# A nanobody against the helical surface of FlgN

The binder covers a helical surface of the flagellar biosynthesis protein FlgN from Alteromonadaceae, where nonpolar side chains lie among charged and polar ones. It is a 114-residue nanobody (VHH) that makes contact through its loops CDR1, CDR2 and CDR3. All structures and outcomes here are computed predictions, and none is an experimental measurement.

Target sequence: MSELIKAIKIQFDHLENLIQALDAELHLISTRDAEALINLLKNKEELLTNIQQQDDAISQVFNATSEQERTSDEVTALFEQAKKLVSECEYRTKINQTAVEQGQLRLEHLRTLLLESRAKESMTYDKSGKARGGKSGRGISA

Starting binder sequence: DVQLQESGGGLVQAGGSLRLSCAASGSLSEFIRTGWWRQAPGKEREFVARIFLTDFIRLADSVKGRFTISIDSAENTLALQMNRLKPEDTAVYYCFATLYYAYWGQGTQVTVSS

Predicted structure:
Amino acid sequence: MSELIKAIKIQFDHLENLIQALDAELHLISTRDAEALINLLKNKEELLTNIQQQDDAISQVFNATSEQERTSDEVTALFEQAKKLVSECEYRTKINQTAVEQGQLRLEHLRTLLLESRAKESMTYDKSGKARGGKSGRGISA
Amino acid sequence: DVQLQESGGGLVQAGGSLRLSCAASGSLSEFIRTGWWRQAPGKEREFVARIFLTDFIRLADSVKGRFTISIDSAENTLALQMNRLKPEDTAVYYCFATLYYAYWGQGTQVTVSS
């Protein structure tokens, strides 16, 4: 197996791991598990560092490889697969960005409801399924 | 084969602004890195800014706070917003995109007069 093909396949493993991390990230954003999300983001940053380093390594091997091998059907197929994996990473990154933004909006809405509940001296059952307090604000705060 | 074409260069007074664009014949979302380098007369090519996987931006220290890099996915263009330009920013600016091999544009001249 040529050095170029070996180097590209290492990068495929990194990109596939990043896809898995991005899928896990979306789940953790959706369930609002902040501690697990922080730990995953550390792992994601390490993966991104590895991908950058491997891209540099592939570039060096590519520049030392004959033009015949660079343009071979095998290497061309690997480039097409790499384009797909990169696109999958970028797609998931945008989905996760949107999910974070929507989560922030829902958090702000919840904060507003809690402040209004204190002002009314009552607490209503929220969307999480918790029991309602049915009394006036004096019953809760007074 | 990917073709990159820069536009938006020109002559501007010090303190002014320019916005460079880079159009690509292929999808910019298929590249691990996209960005800008520049070359002043008689000098070697110098890094300016890049985006890694559409999310991770690095800027050269000499342009931090003045330059902003972005991708417009709908237009399939890479942009460099250059503010508070200085005469030392005078150079030919080159767009690049990399997936194991770097593709370069032809360059666009930016001239900043004092």

Numbering is sequential along each chain and follows no antibody scheme. Both chains have an aspartate at position 55. Mutations always belong to the binder, and each candidate is built on the baseline, the best design up to that point.

In the starting model, CDR1 reaches target Q52, D55, D56, K83 and V86. CDR2 lies over target L48, I51, Q52, E90 and T93, while CDR3 extends toward target I58, F62, F79 and A82.

## Contacts across the three loops

With E30S, I32A and Y101I, predicted binding weakens sharply. In the baseline, binder E30 rests against target K83, I32 against target D55 and V86, and Y101 against target F62. The candidate has no reliable modelled pose. All three side chains shrink, so lost packing is a plausible cause, but their effects cannot be separated.

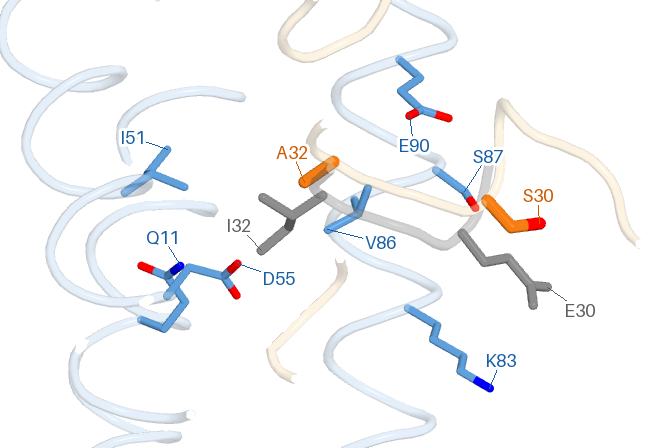
I32A and E30S near target D55, K83 and V86, with old side chains in gray, new ones in orange and target residues in blue. In every panel, a dashed line is a polar contact in that particular model; only those that persist from model to model count as bonds in the text.

The binder bearing F31N and F56G is predicted to engage the target far less tightly than the baseline does. Binder F31 in CDR1 only grazes target V86 and E90, whereas F56 in CDR2 lies against target L48. With both rings gone, the binder cannot be placed with confidence. Glycine removes nonpolar cover from the target leucine and may loosen the loop, although F31N could also contribute.

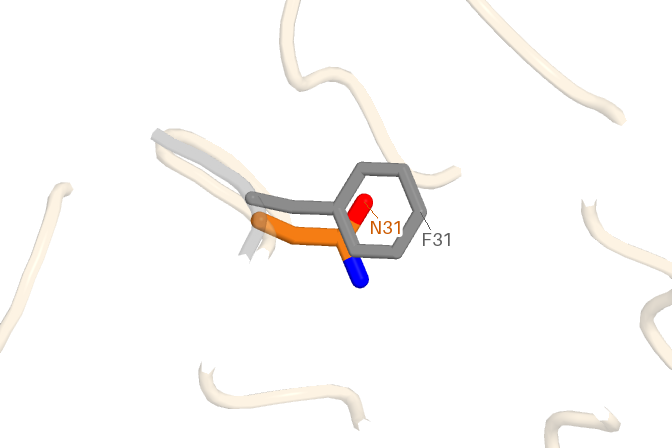
F31N, with the variant laid onto the earlier design's pose and no target residue close enough to be drawn.

The next candidate carries T54G, L99F and Y101R, and the predicted outcome is an improvement in binding. In CDR3, binder F99 keeps the leucine's contacts with target A82 and K83 and adds V86, while R101 lies against target F62 as the tyrosine did. In CDR2, G54 gives up most of the threonine's contact with target E90.

The pose shifts: binder L53 now meets target E90, F56 reaches target T93, and S29 gains a backbone hydrogen bond to target S87. Binder Y100 leaves target I8 and A82. The broader ring at 99 may cover its patch better, but no mutation is tested alone. All three enter the baseline.

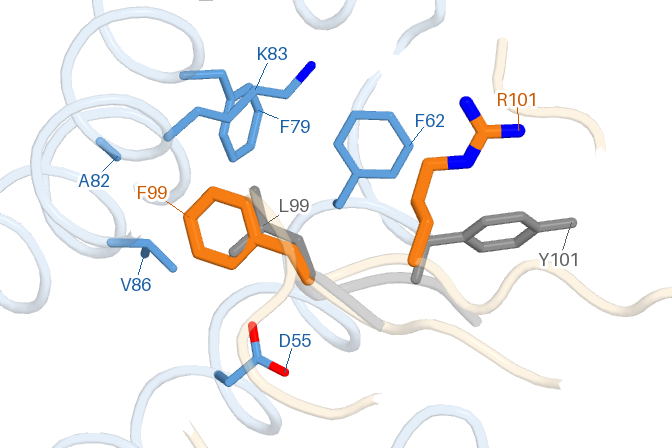
L99F and Y101R near target F62, A82, K83 and V86, with the old binder laid onto the new pose.

## CDR1 and neighbouring CDR2 positions

The binder bearing I32R is expected to adhere to the target far worse than the baseline. Binder I32 sits against target D55 and V86, and with arginine no dependable pose emerges. Although the nearby aspartate offers an opposite charge, a long, charged side chain probably fits poorly into this partly nonpolar space.

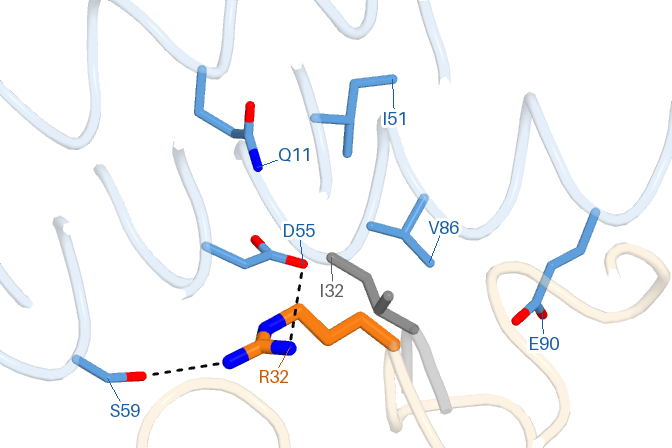
I32R with target I51, D55, V86 and E90.

For R33L with D55A, the prediction is a regression from the baseline. Binder R33 forms a salt bridge with target D56 and a hydrogen bond to the backbone of target Q52. Leucine can make neither and only brushes Q52. Binder A55 retains the contact with target T93, but the shifted pose loses those of binder S29 with target S87 and L53 with target E90. The missing arginine interactions are a likely contributor.

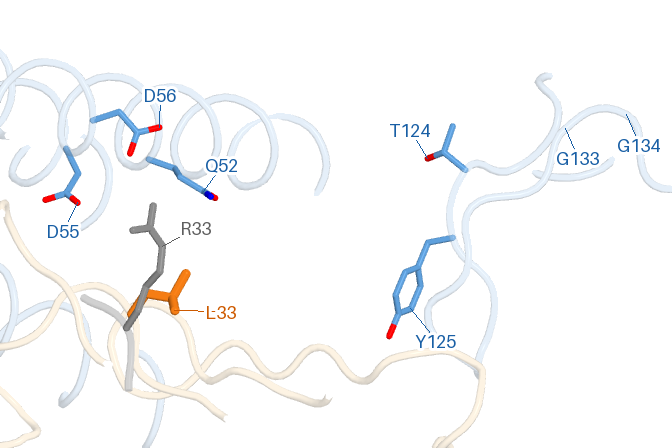
R33L beside target Q52, D55 and D56.

When E30L is introduced into the baseline, predicted binding declines. Binder L30 still lies against target K83, but the pose moves and binder S29 loses its backbone hydrogen bond to target S87. An acidic side chain may suit the lysine's surroundings better than a hydrocarbon, even without a modelled salt bridge.

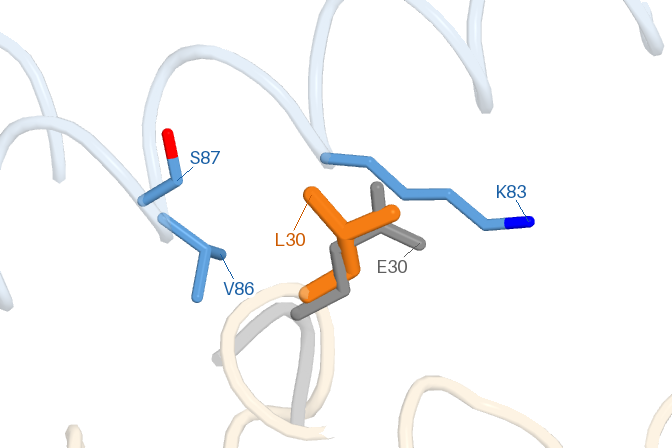
E30L near target K83, V86 and S87.

With I32F and L53Y, computed binding weakens greatly. Aromatic rings replace the aliphatic side chains that meet target D55 and V86 (binder I32) and target E90 (binder L53), and the model finds no convincing pose. Crowding at either position could be responsible.

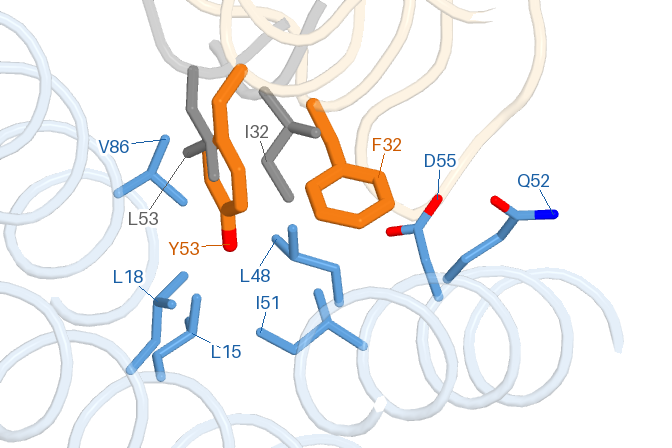
L53Y and I32F among target L18, L48, I51, D55 and V86.

## CDR2 and the edges of the interface

The binder bearing D55N and R58V is predicted to engage the target about as tightly as the baseline does. Binder N55 keeps the contact with target T93, suggesting that it needs no negative charge, and position 58 has no stable contact before or after. As the pose shifts, binder I32 gains target I51, F99 trades target V86 for F79, and L53 leaves target E90. Neither mutation is kept.

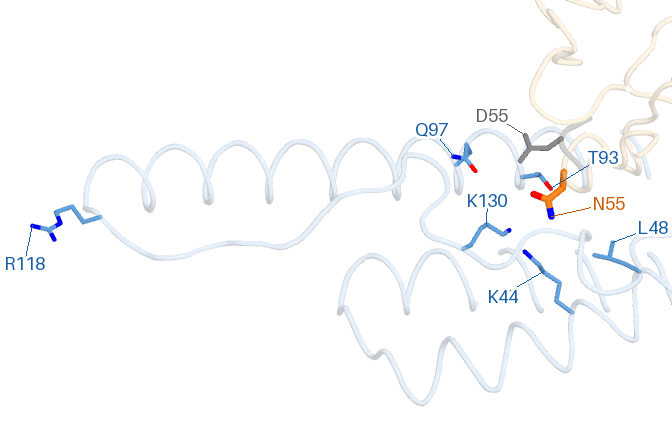
D55N near target K44, L48, T93 and Q97.

A single change, R58Y, leaves predicted binding essentially unchanged. The tyrosine skims target Q52 and D126, where the arginine had no lasting partner. Meanwhile, binder R33 loses its hydrogen bond to the backbone of target Q52, and F56 leaves target T93. Position 58 appears peripheral, and the baseline stands.

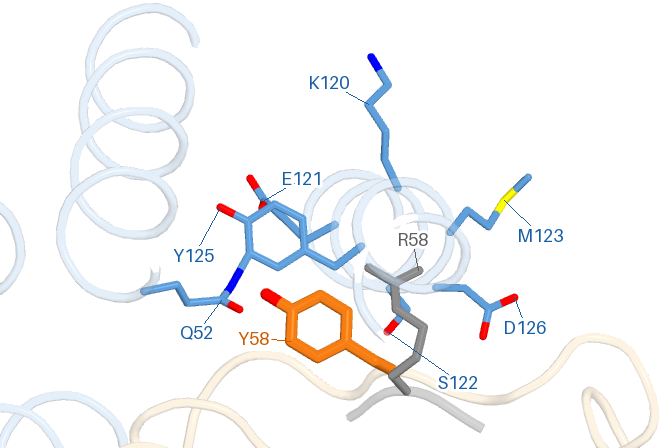
R58Y near target Q52, Y125 and D126.

The binder bearing S29D, R33Y and F96I is expected to hold the target about as well as the baseline. Binder D29 loses the backbone hydrogen bond to target S87 and brings a like charge close to target E90. Binder Y33 gives up the arginine's salt bridge and hydrogen bond, keeping only slight contact with target Q52. Position 96 has no steady contact in either form.

In the shifted pose, binder I32 and L53 gain target I51, and L53 also reaches target L48, while the contacts of L53 with target E90 and F56 with target T93 disappear. The new nonpolar packing may offset the polar losses. These mutations are not carried forward.

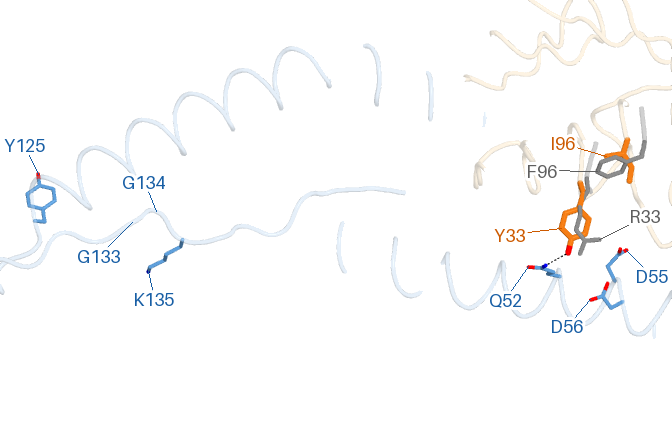
R33Y and F96I, with target Q52, D55 and D56.

For L53K, the prediction is a large regression from the baseline. Binder L53 lies against target E90, so lysine might seem a natural partner, yet no trustworthy pose results. The leucine also lies within reach of target L48 and I51, and a charge may be costly beside those nonpolar residues.

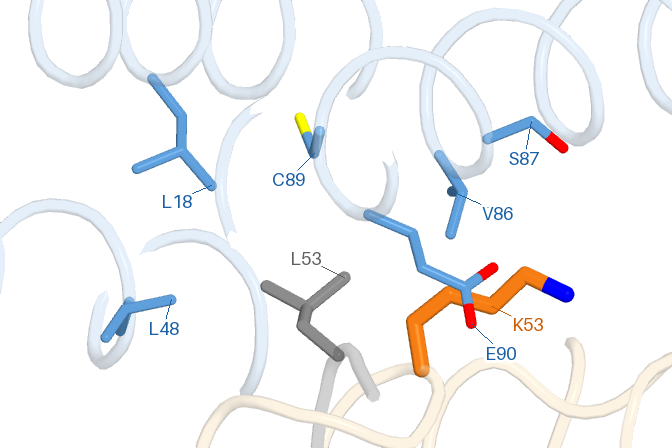
L53K among target L18, L48, V86 and E90.

## CDR1 beside target I51, D55 and D56

When I32L is introduced into the baseline, predicted binding improves. Binder L32 keeps the contact with target D55 and exchanges target V86 for I51. The pose adjusts, and binder R33 loses its hydrogen bond to the backbone of target Q52. Leucine has the same size as isoleucine but branches farther from the backbone, which may give a better fit against I51. I32L joins the baseline.

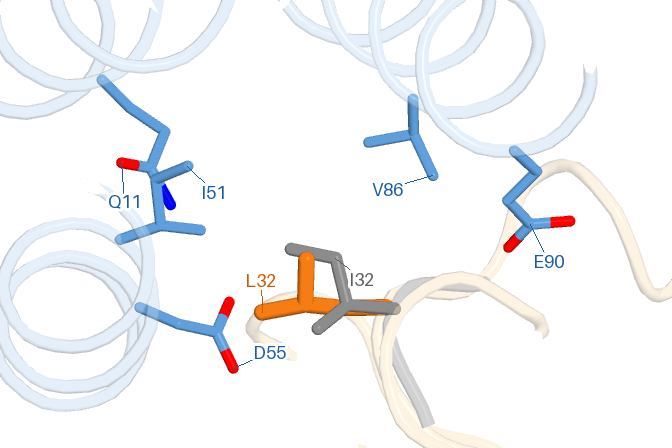
I32L with target I51, D55 and V86.

With E30D and R33L, predicted binding weakens markedly. Binder D30 has no steady hold on target K83, and L33 rests on target Q52 in place of the arginine's salt bridges to target D55 and D56. The shifted pose adds a salt bridge from binder R58 to target E45 and a hydrogen bond from T98 to target D55. These apparently fail to offset the losses, which also include the bond from binder S29 to target S87 and the contacts of binder D55 and F56 with target R118.

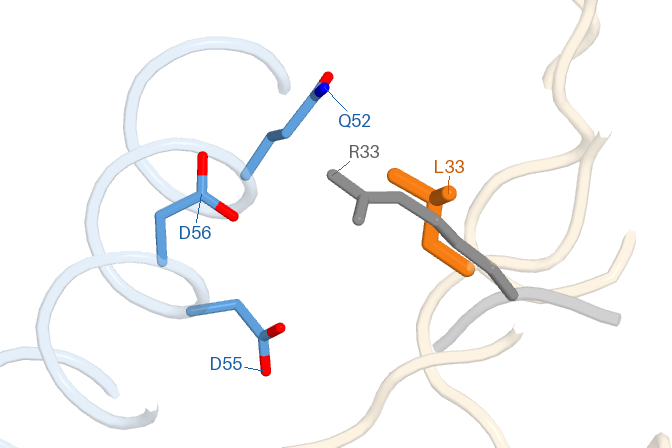
R33L near target Q52, D55 and D56 in the candidate that also carries E30D.

The binder bearing R33L alone is predicted to engage the target far less tightly than the baseline does. The salt bridges to target D55 and D56 vanish, the leucine finds no stable partner, and binder S29 again loses target S87. R33L is therefore sufficient for a large decline in this background, probably because it leaves the acidic pair without a countercharge. The earlier R33Y candidate suggests that such a loss can be offset when other contacts rearrange.

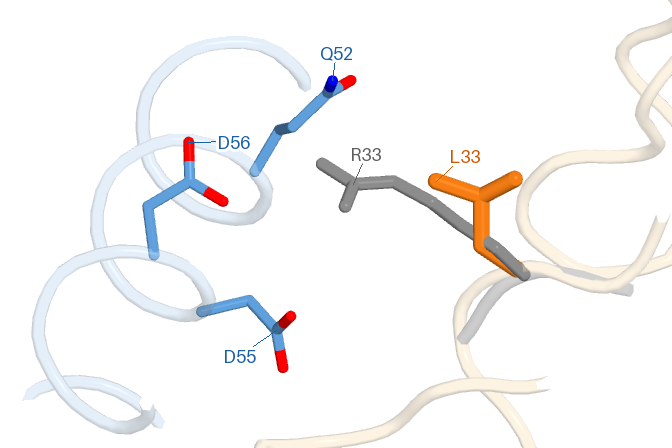
R33L as a single mutation, with target Q52, D55 and D56.

## CDR3 against target D55, S59 and F79

Two changes are made, E30D and Y100G, and the computed outcome is an improvement in binding. Binder D30 maintains the contact with target K83. Binder G100 gives up the tyrosine's packing against target I58, F62 and F79, but still forms a backbone hydrogen bond to target D55 and now bonds backbone to backbone with target S59.

In the shifted pose, binder T98 donates a hydrogen bond to target D55 and F99 reaches target F79, while the contacts with target S87 and R118 lapse. Removing the ring may let CDR3 settle closer to the helix, although neither mutation is tested alone. Both enter the baseline.

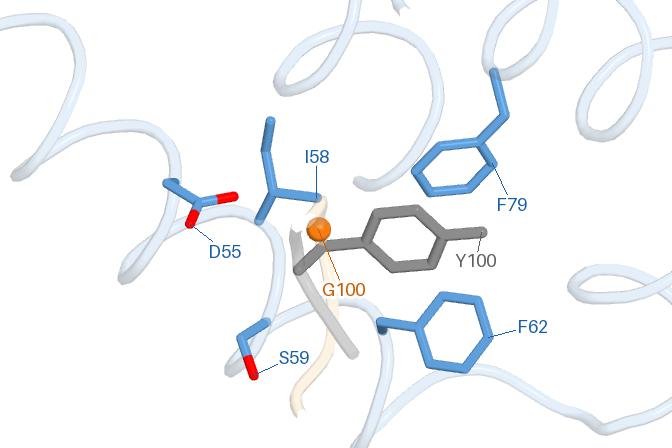
Y100G with target D55, I58, S59, F62 and F79.

The binder bearing F99Y and G100R is expected to adhere far worse than the baseline. Binder F99 lies against target F79, A82, K83 and V86, and G100 bonds through its backbone to target D55 and S59. The candidate yields no reliable pose. A hydroxyl in the largely nonpolar patch, or a long, charged side chain at the closely apposed loop, could each be disruptive. The baseline is retained.

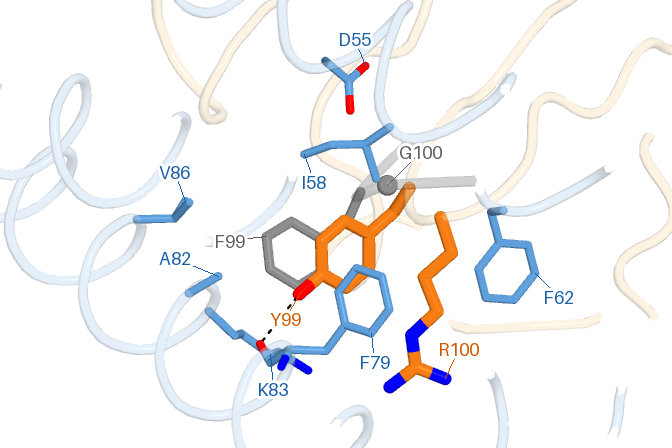
F99Y and G100R among target D55, I58, F62, F79, A82 and V86.

## The assembled interface

The best design carries E30D, I32L, T54G, L99F, Y100G and Y101R. Its predicted binding is far better than that of the starting binder, and its interface is modelled with confidence.

Final binder sequence: DVQLQESGGGLVQAGGSLRLSCAASGSLSDFLRTGWWRQAPGKEREFVARIFLGDFIRLADSVKGRFTISIDSAENTLALQMNRLKPEDTAVYYCFATFGRAYWGQGTQVTVSS

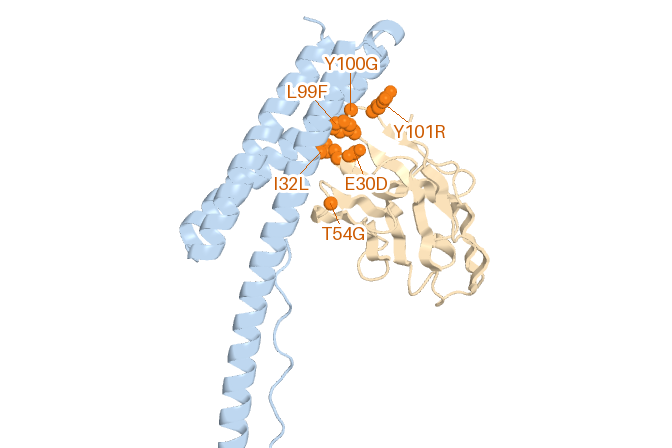
The whole final complex, with the target in pale blue, the binder in pale orange and side chains that differ from the start as orange spheres.

In CDR1, the predictions favor leucine at binder position 32 against target I51 and D55, and arginine at 33 facing target D55 and D56. Each preference is supported by a single mutation. An acidic residue at 30 is favored over leucine beside target K83.

In CDR2, the favored design keeps nonpolar side chains: F52, which is never varied, on target L48, I51 and Q52, L53 against target E90, and F56 on target L48 and T93. Binder positions 55 and 58 appear more tolerant. In CDR3, the favored combination places F99 across target F79, A82, K83 and V86, and R101 against target F62. Binder T98 and the backbone of G100 hydrogen-bond to target D55, with G100 also bonding to target S59.

The predictions argue against arginine at binder position 32, lysine at 53 and leucine at 30 or 33. With less certainty, because the mutations come in groups, they also disfavor alanine at 32, aromatic rings at 32 and 53, removal of the rings at 31 and 56, and F99Y with G100R. Overall, they favor closely fitting nonpolar side chains and backbone hydrogen bonds, with a positive charge directed at the target's D55 and D56.